User: How does a nanobody grip a site where greasy side chains lie among exposed loop backbone and charges of both signs? The target is an XRE family transcriptional regulator from Haliangium ochraceum, possibly just one domain.

Target: MSRELATTIGNAVRDGRKAFGLTQEQAAERLDICVDYYGRVERGIAIPSVSMLRRLAVAFGLDGNVLLGLSDADLDTSA

Starting nanobody: QVQLQESGGGLVQAGGSLRLSCAASGNSYLISVIGWYRQAPGKEREFVAAIFWDGGTNYADSVKGRFTISRDNAKNTVYLQMNSLKPEDTAVYYCASGGPRYWGQGTQVTVSS

The two are predicted to dock like this:
């Protein structure tokens, strides 16, 4: 369960970075974090804290539902 | 929600300049990062330039030194200044945000030789 969520977050973060043409090093620099840690987040190895999730969403302008892998159907049925 | 509206496209001769505008409204954090993309006939949509919440920018290699992205926060408008235009810059240009998940309708830029 947590590995699935970590992979979902990592994929959304990677897609967000790539959409704006950034390398992992450039993305980590913008977030003021270690590139090794950033890479582990993208690969689903590291699970970011709630604070780091917010920073990732702001950094790439990500919809929080995309970042967490929630769809409109998930939101309707998970109530 | 997010609404994006491009403007400023048109026909220009090679070597000329155009300035595109992207008026953005909606959730403030979703529009804090805005990118420009373009799609030429028969090609996939490609990244052109982005501006981030801190004013930092990124550009595709094919446009570096010729295009400049900027933002007027008071107007929630992002600009793409396109200089030294080439025929291969001909495309529909889109602004987008939210990962990007939200797209404008697009504006046609045609560069004649």
């Amino acid at each position: 369960m947590s590995r699935e969520l970590a992979t979902t977050i990592g994929n959304a973060v990677r897609d967000g970075r790539k959409a704006f043409g950034l390398t992992q090093e450039q993305a980590a620099e913008r977030l003021d974090i270690c590139v090794d840690y950033y890479g582990r987040v993208e690969r689903g190895i590291a699970i970011p804290s709630v604070s780091m999730l917010r920073r990732l969403a702001v950094a790439f302008g990500l919809d929080g539902n995309v970042l967490l892998g929630l769809s409109d159907a998930d939101l309707d049925t998970s109530a | 929600q997010v609404q994006l509206q491009e403007s400023g496209g048109g026909l220009v001769q090679a070597g000329g300049s155009l300035r595109l505008s992207c008026a953005a409204s909606g959730n403030s954090y979703l529009i804090s990062v805005i990118g420009w993309y373009r799609q030429a006939p028969g090609k996939e949509r490609e990244f052109v330039a982005a501006i981030f919440w801190d004013g930092g920018t990124n550009y595709a290699d094919s446009v570096k030194g010729r295009f400049t992205i900027s933002r007027d926060n008071a107007k929630n408008t992002v600009y793409l200044q396109m200089n030294s235009l080439k025929p291969e810059d001909t495309a529909v240009y889109y602004c987008a945000s939210g990962g990007p998940r939200y797209w404008g309708q697009g504006t046609q830029v045609t560069v004649s030789s």

Model: It has to cover nonpolar surface while giving partners to the polar groups it takes from water. All structures and binding outcomes here are computed, not measured. Numbering runs sequentially along each chain, without an antibody scheme. Every replacement is in the binder, and each mutant is compared with the baseline, the best design so far.

User: Give a verdict on A50I: tighter, looser, or same binding?

Model: Tighter, by prediction. This CDR2 position rests against target F20 with either side chain, and the larger isoleucine probably covers the ring more fully. Elsewhere, binder Y29 gains contact with target G61, while binder W53 loses target R30. This mutant becomes the baseline.

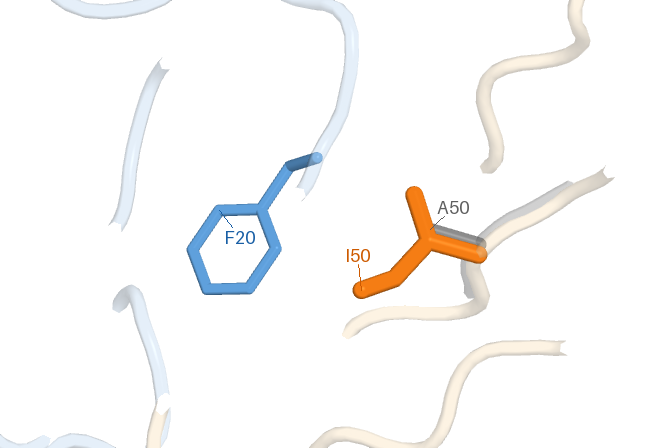
A50I beside target F20, with the old side chain gray, the new one orange and target residues blue. Here and below, any dashes link polar atoms that lie close in one sampled model; the text follows the consensus of the predictions, so the two can differ.

User: After Y29Q+R101I, how well does this binder bind?

Model: Probably better than before. In CDR1, glutamine gives up tyrosine's packing on target A57, G61 and L62, but keeps the hydrogen bond to the L62 backbone and adds one to that of A57. In CDR3, I101 lies against target D63, replacing arginine's salt bridge there and its contact with target V66. Either replacement could be responsible, and both carry forward.

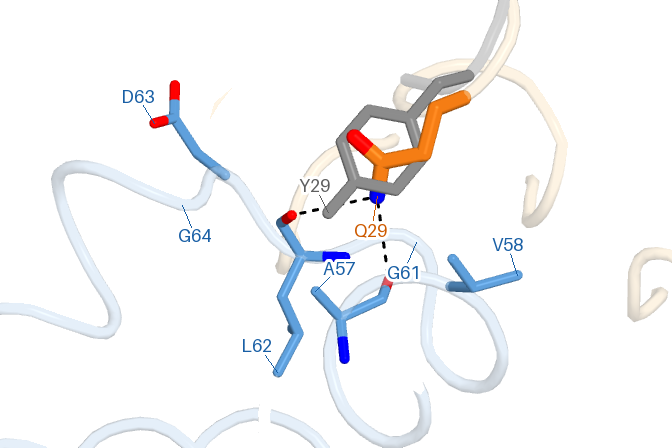
Y29Q near target A57, G61 and L62.

User: Is G98E likely to harm binding?

Model: Yes, likely very harmful. G98 in CDR3 forms a backbone-to-backbone hydrogen bond with target G61, whereas the mutant has no reliable modelled placement. Such a close approach may leave little room for a side chain. The baseline stands.

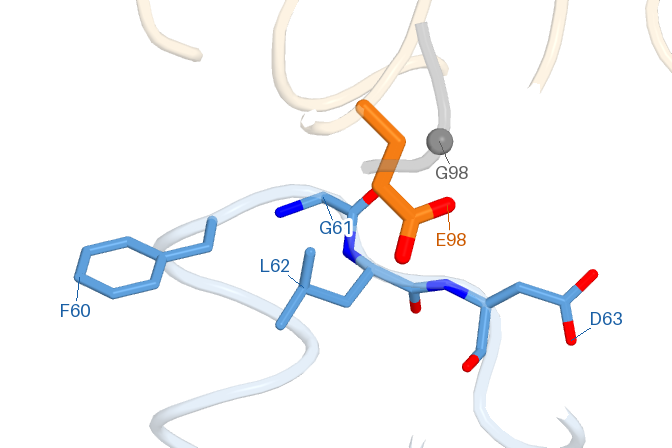
G98E laid onto the earlier pose, near target G61 and D63.

User: Does G99A make binding tighter, looser, or the same?

Model: Much looser, as modelled. G99 only grazes the target around G16 and G61. With alanine, the backbone hydrogen-bonds to the backbones of target G61 and D63, but binder Y102 loses its hydrogen bond to D63. The methyl may shift CDR3 unfavorably, though the contacts alone don't explain so large a drop. Glycine stays.

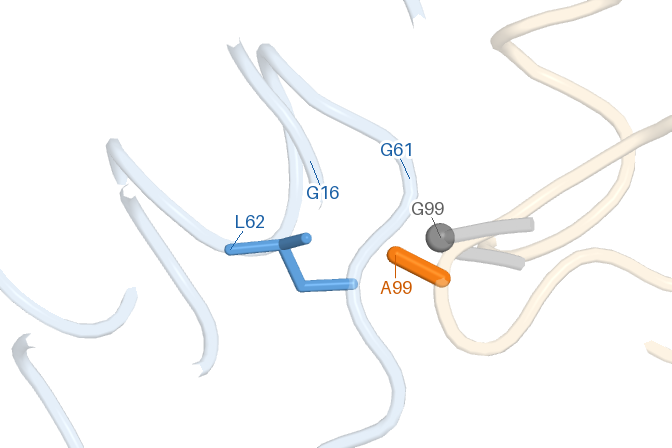
G99A with target G16, G61 and L62.

User: How well does it bind after Q29D+I50W?

Model: Probably far less well. Q29's bonds to the target backbone and I50's packing on target F20 give way to an uncertain pose. Aspartate is shorter and cannot donate hydrogen bonds as glutamine does, and tryptophan may be too bulky, but their effects can't be separated. Neither is kept.

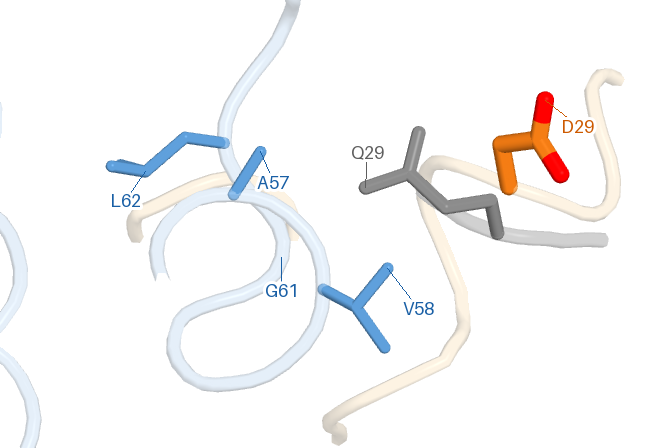
Q29D near target A57 and L62.

User: Would G98F hurt binding?

Model: Yes, a large loss is predicted. The complex is no longer modelled with confidence, leaving the backbone bond to target G61 in doubt. Since an uncharged ring fares as poorly as glutamate, bulk or lost glycine flexibility is a likelier cause than charge alone. G98 remains.

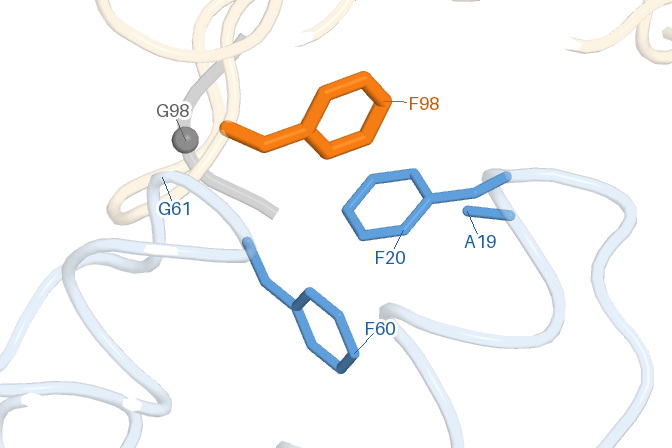
G98F laid onto the earlier pose, near target F20, F60 and G61.

User: What is the verdict on F52I?

Model: Much looser, by prediction. F52 in CDR2 spans target F20, L22 and R30, and with isoleucine no dependable pose emerges. Both are hydrophobic, so the ring's reach and flat face probably matter. The baseline keeps F52.

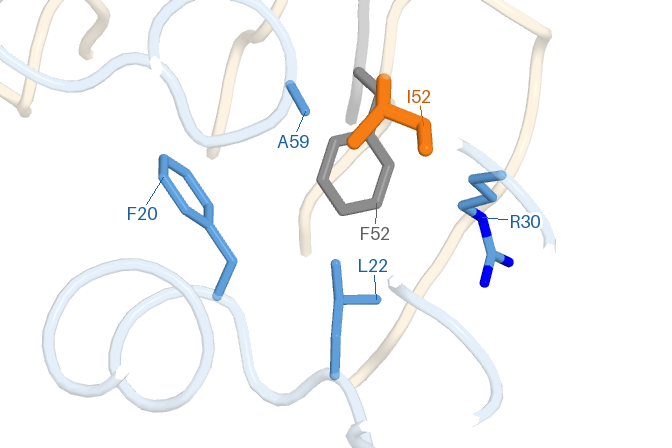
F52I among target F20, L22 and R30.

User: After Q29S+I50Q, how well does it bind?

Model: Probably much less well, and its placement is uncertain. Serine may not reach the target A57 and L62 backbone as Q29 does, while Q50 would put a polar amide where isoleucine meets target F20. Either could account for the loss, and both are dropped.

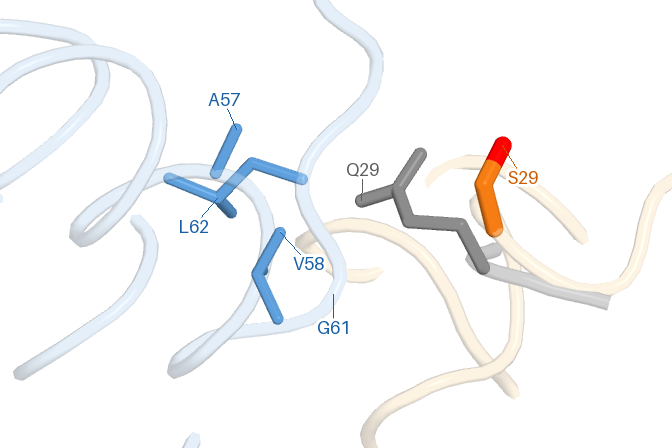
Q29S laid onto the earlier pose, near target A57 and L62.

User: Is W53R likely to be harmful?

Model: No, likely beneficial. This CDR2 residue moves from touching target A59 to touching V58 in the same helix, and binder V33 loses contact with target F20. Arginine may pack with its carbon stem while leaving its charge in water. No new salt bridge appears, so the reason for the gain is unclear. W53R joins the baseline.

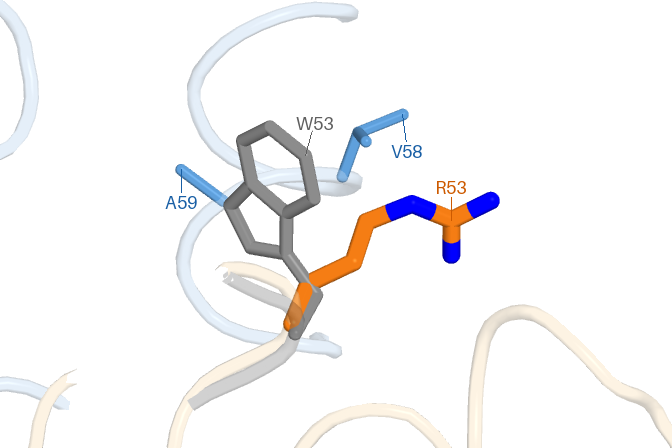
W53R beside target V58 and A59.

User: Q29Y+I50A: tighter, looser, or the same?

Model: Predicted to be much looser. The restored tyrosine lies against target A57, V58, G61 and L62, and its hydrogen bond to the A57 backbone is traded for one to G64. Alanine still meets target F20, binder V33 regains that ring, and binder G98 adds a backbone bond to target D63. More contacts need not mean a better fit. Thinner coverage of F20 would agree with the A50I result, but isn't isolated here. The baseline holds.

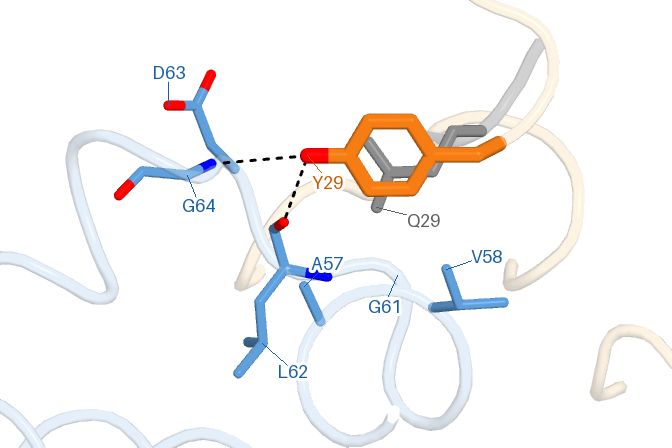
Q29Y with target A57, V58, L62 and G64.

User: How does binding fare after G99E?

Model: Probably far worse. Glycine skims target D15, G16 and their neighbors, and the mutant finds no convincing pose. Glutamate may crowd this space or be repelled by D15; crowding would also fit the alanine result. G99 is retained.

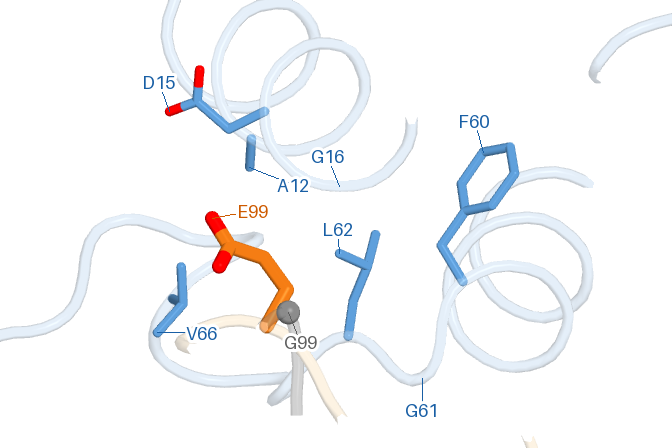
G99E near target D15, G16 and L62.

User: Is G56A+G98S likely to harm binding?

Model: Yes, likely by a lot. In the baseline, G56 in CDR2 just brushes target R30 and G98 bonds to target G61, but the mutant can't be placed reliably. Even serine may be too much at position 98, although G56A could contribute. Neither carries forward.

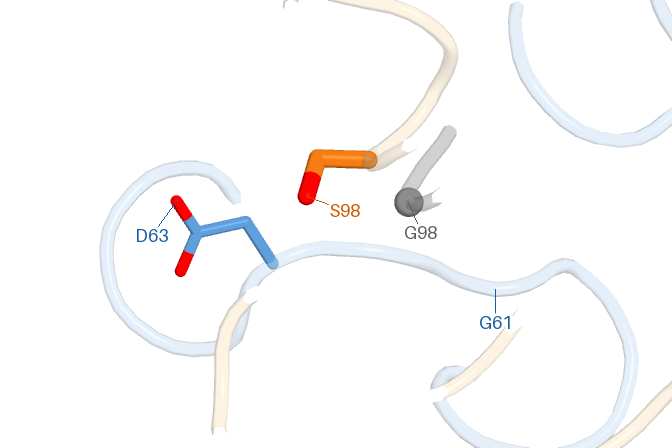
G98S beside target G61 and D63.

User: And the verdict on Q29Y+G99A?

Model: Looser, as computed. Tyrosine packs against target A57, G61 and L62, again exchanging the hydrogen bond to A57 for one to G64. A99 makes only glancing contacts, as glycine does, and binder F52 gains target F60. The drop is milder than for G99A alone, but the baseline also differs, so tyrosine can't be credited. Both are set aside.

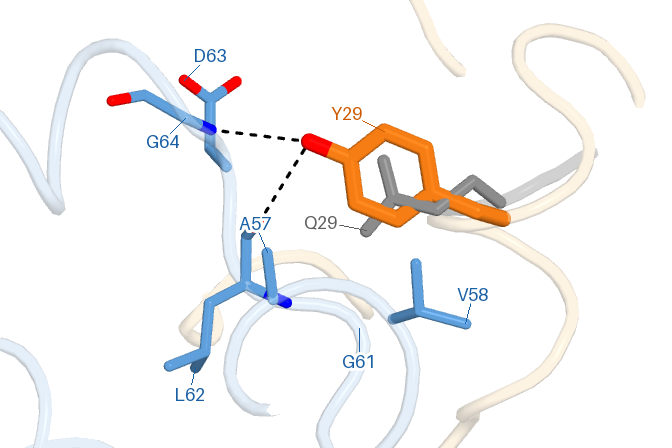
Q29Y near target A57, G61, L62 and G64.

User: After N58T, how well does it bind?

Model: Probably far less well. N58 in CDR2 hydrogen-bonds to the backbone of target F20 and G21 and rests on L22. Threonine leaves the pose unresolved, perhaps because its short, branched side chain can't reproduce the amide's bonds. N58 stays.

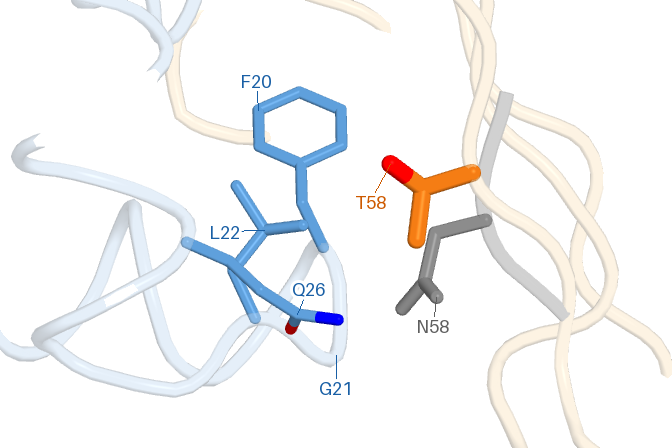
N58T with target F20, G21 and L22.

User: Would V33F+N58L be harmful?

Model: Yes, a steep loss is expected, with no trustworthy pose. V33 in CDR1 sits against target F60 and G61, where phenylalanine may not fit. Leucine is close to asparagine in size but can't make its bonds to the target backbone. The blame can't be divided, and the baseline is unchanged.

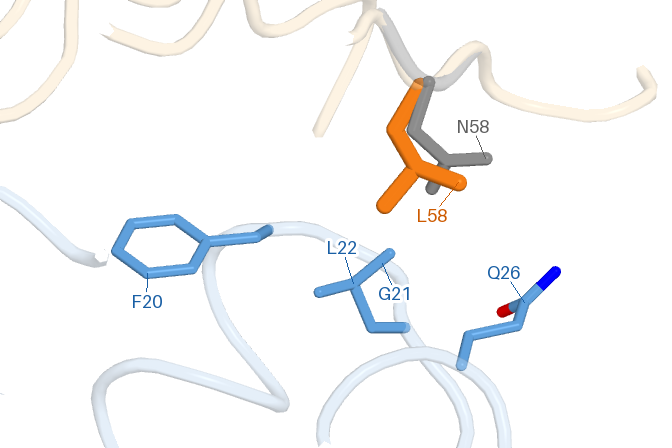
N58L laid onto the earlier pose, near target F20, G21 and L22.

User: Is Q29F+G98E tighter, looser, or the same?

Model: Much looser, by prediction. F29 covers target A57, V58, G61 and L62 without glutamine's hydrogen bonds. E98 touches target L62 and D63 and bonds to the backbone of D63 instead of G61, bringing two negative charges together. Binder I101 and Y102 both lose D63, though binder V33 regains target F20. Repulsion plausibly contributes, as may the lost bonds. Neither replacement is kept.

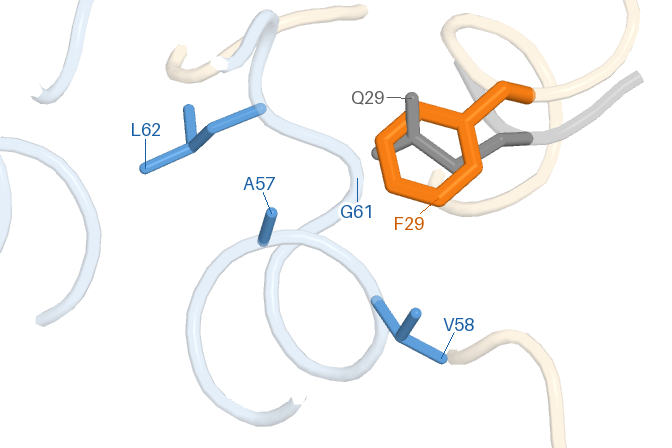
Q29F beside target A57, V58, G61 and L62.

User: Which design comes out best, and what does this target want?

Model: The best carries Y29Q+A50I+W53R+R101I. It is predicted to bind far better than the start, with a confidently modelled interface.

Final nanobody: QVQLQESGGGLVQAGGSLRLSCAASGNSQLISVIGWYRQAPGKEREFVAIIFRDGGTNYADSVKGRFTISRDNAKNTVYLQMNSLKPEDTAVYYCASGGPIYWGQGTQVTVSS

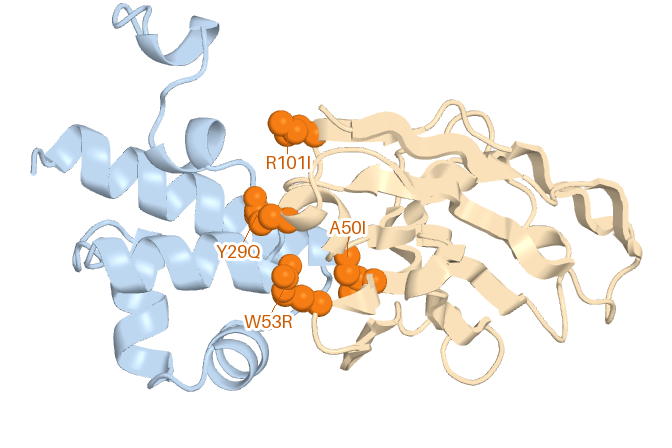
The final complex, with the target pale blue, the binder pale orange and side chains that differ from the start as orange spheres.

The predictions favor hydrophobic cover for target F20: isoleucine at binder position 50 and an aromatic ring at 52, alongside framework F47. For exposed target backbone they favor amides, with N58 bonding to F20 and G21, and Q29 to A57 and L62, although Q29 is never assessed alone. At binder position 53, arginine is preferred to tryptophan.

Binder L30, I101 and Y102 surround target D63, binder D54 forms a salt bridge with target R30, binder Y37 bonds to the target A19 backbone, and binder V33 meets target F60 and G61. No mutant isolates what these contribute.

The predictions also favor glycine at binder positions 98 and 99, where CDR3 runs close to the target. They argue against adding side chains there, especially acidic or bulky ones, against losing the ring at 52, and against giving up the amide at 58.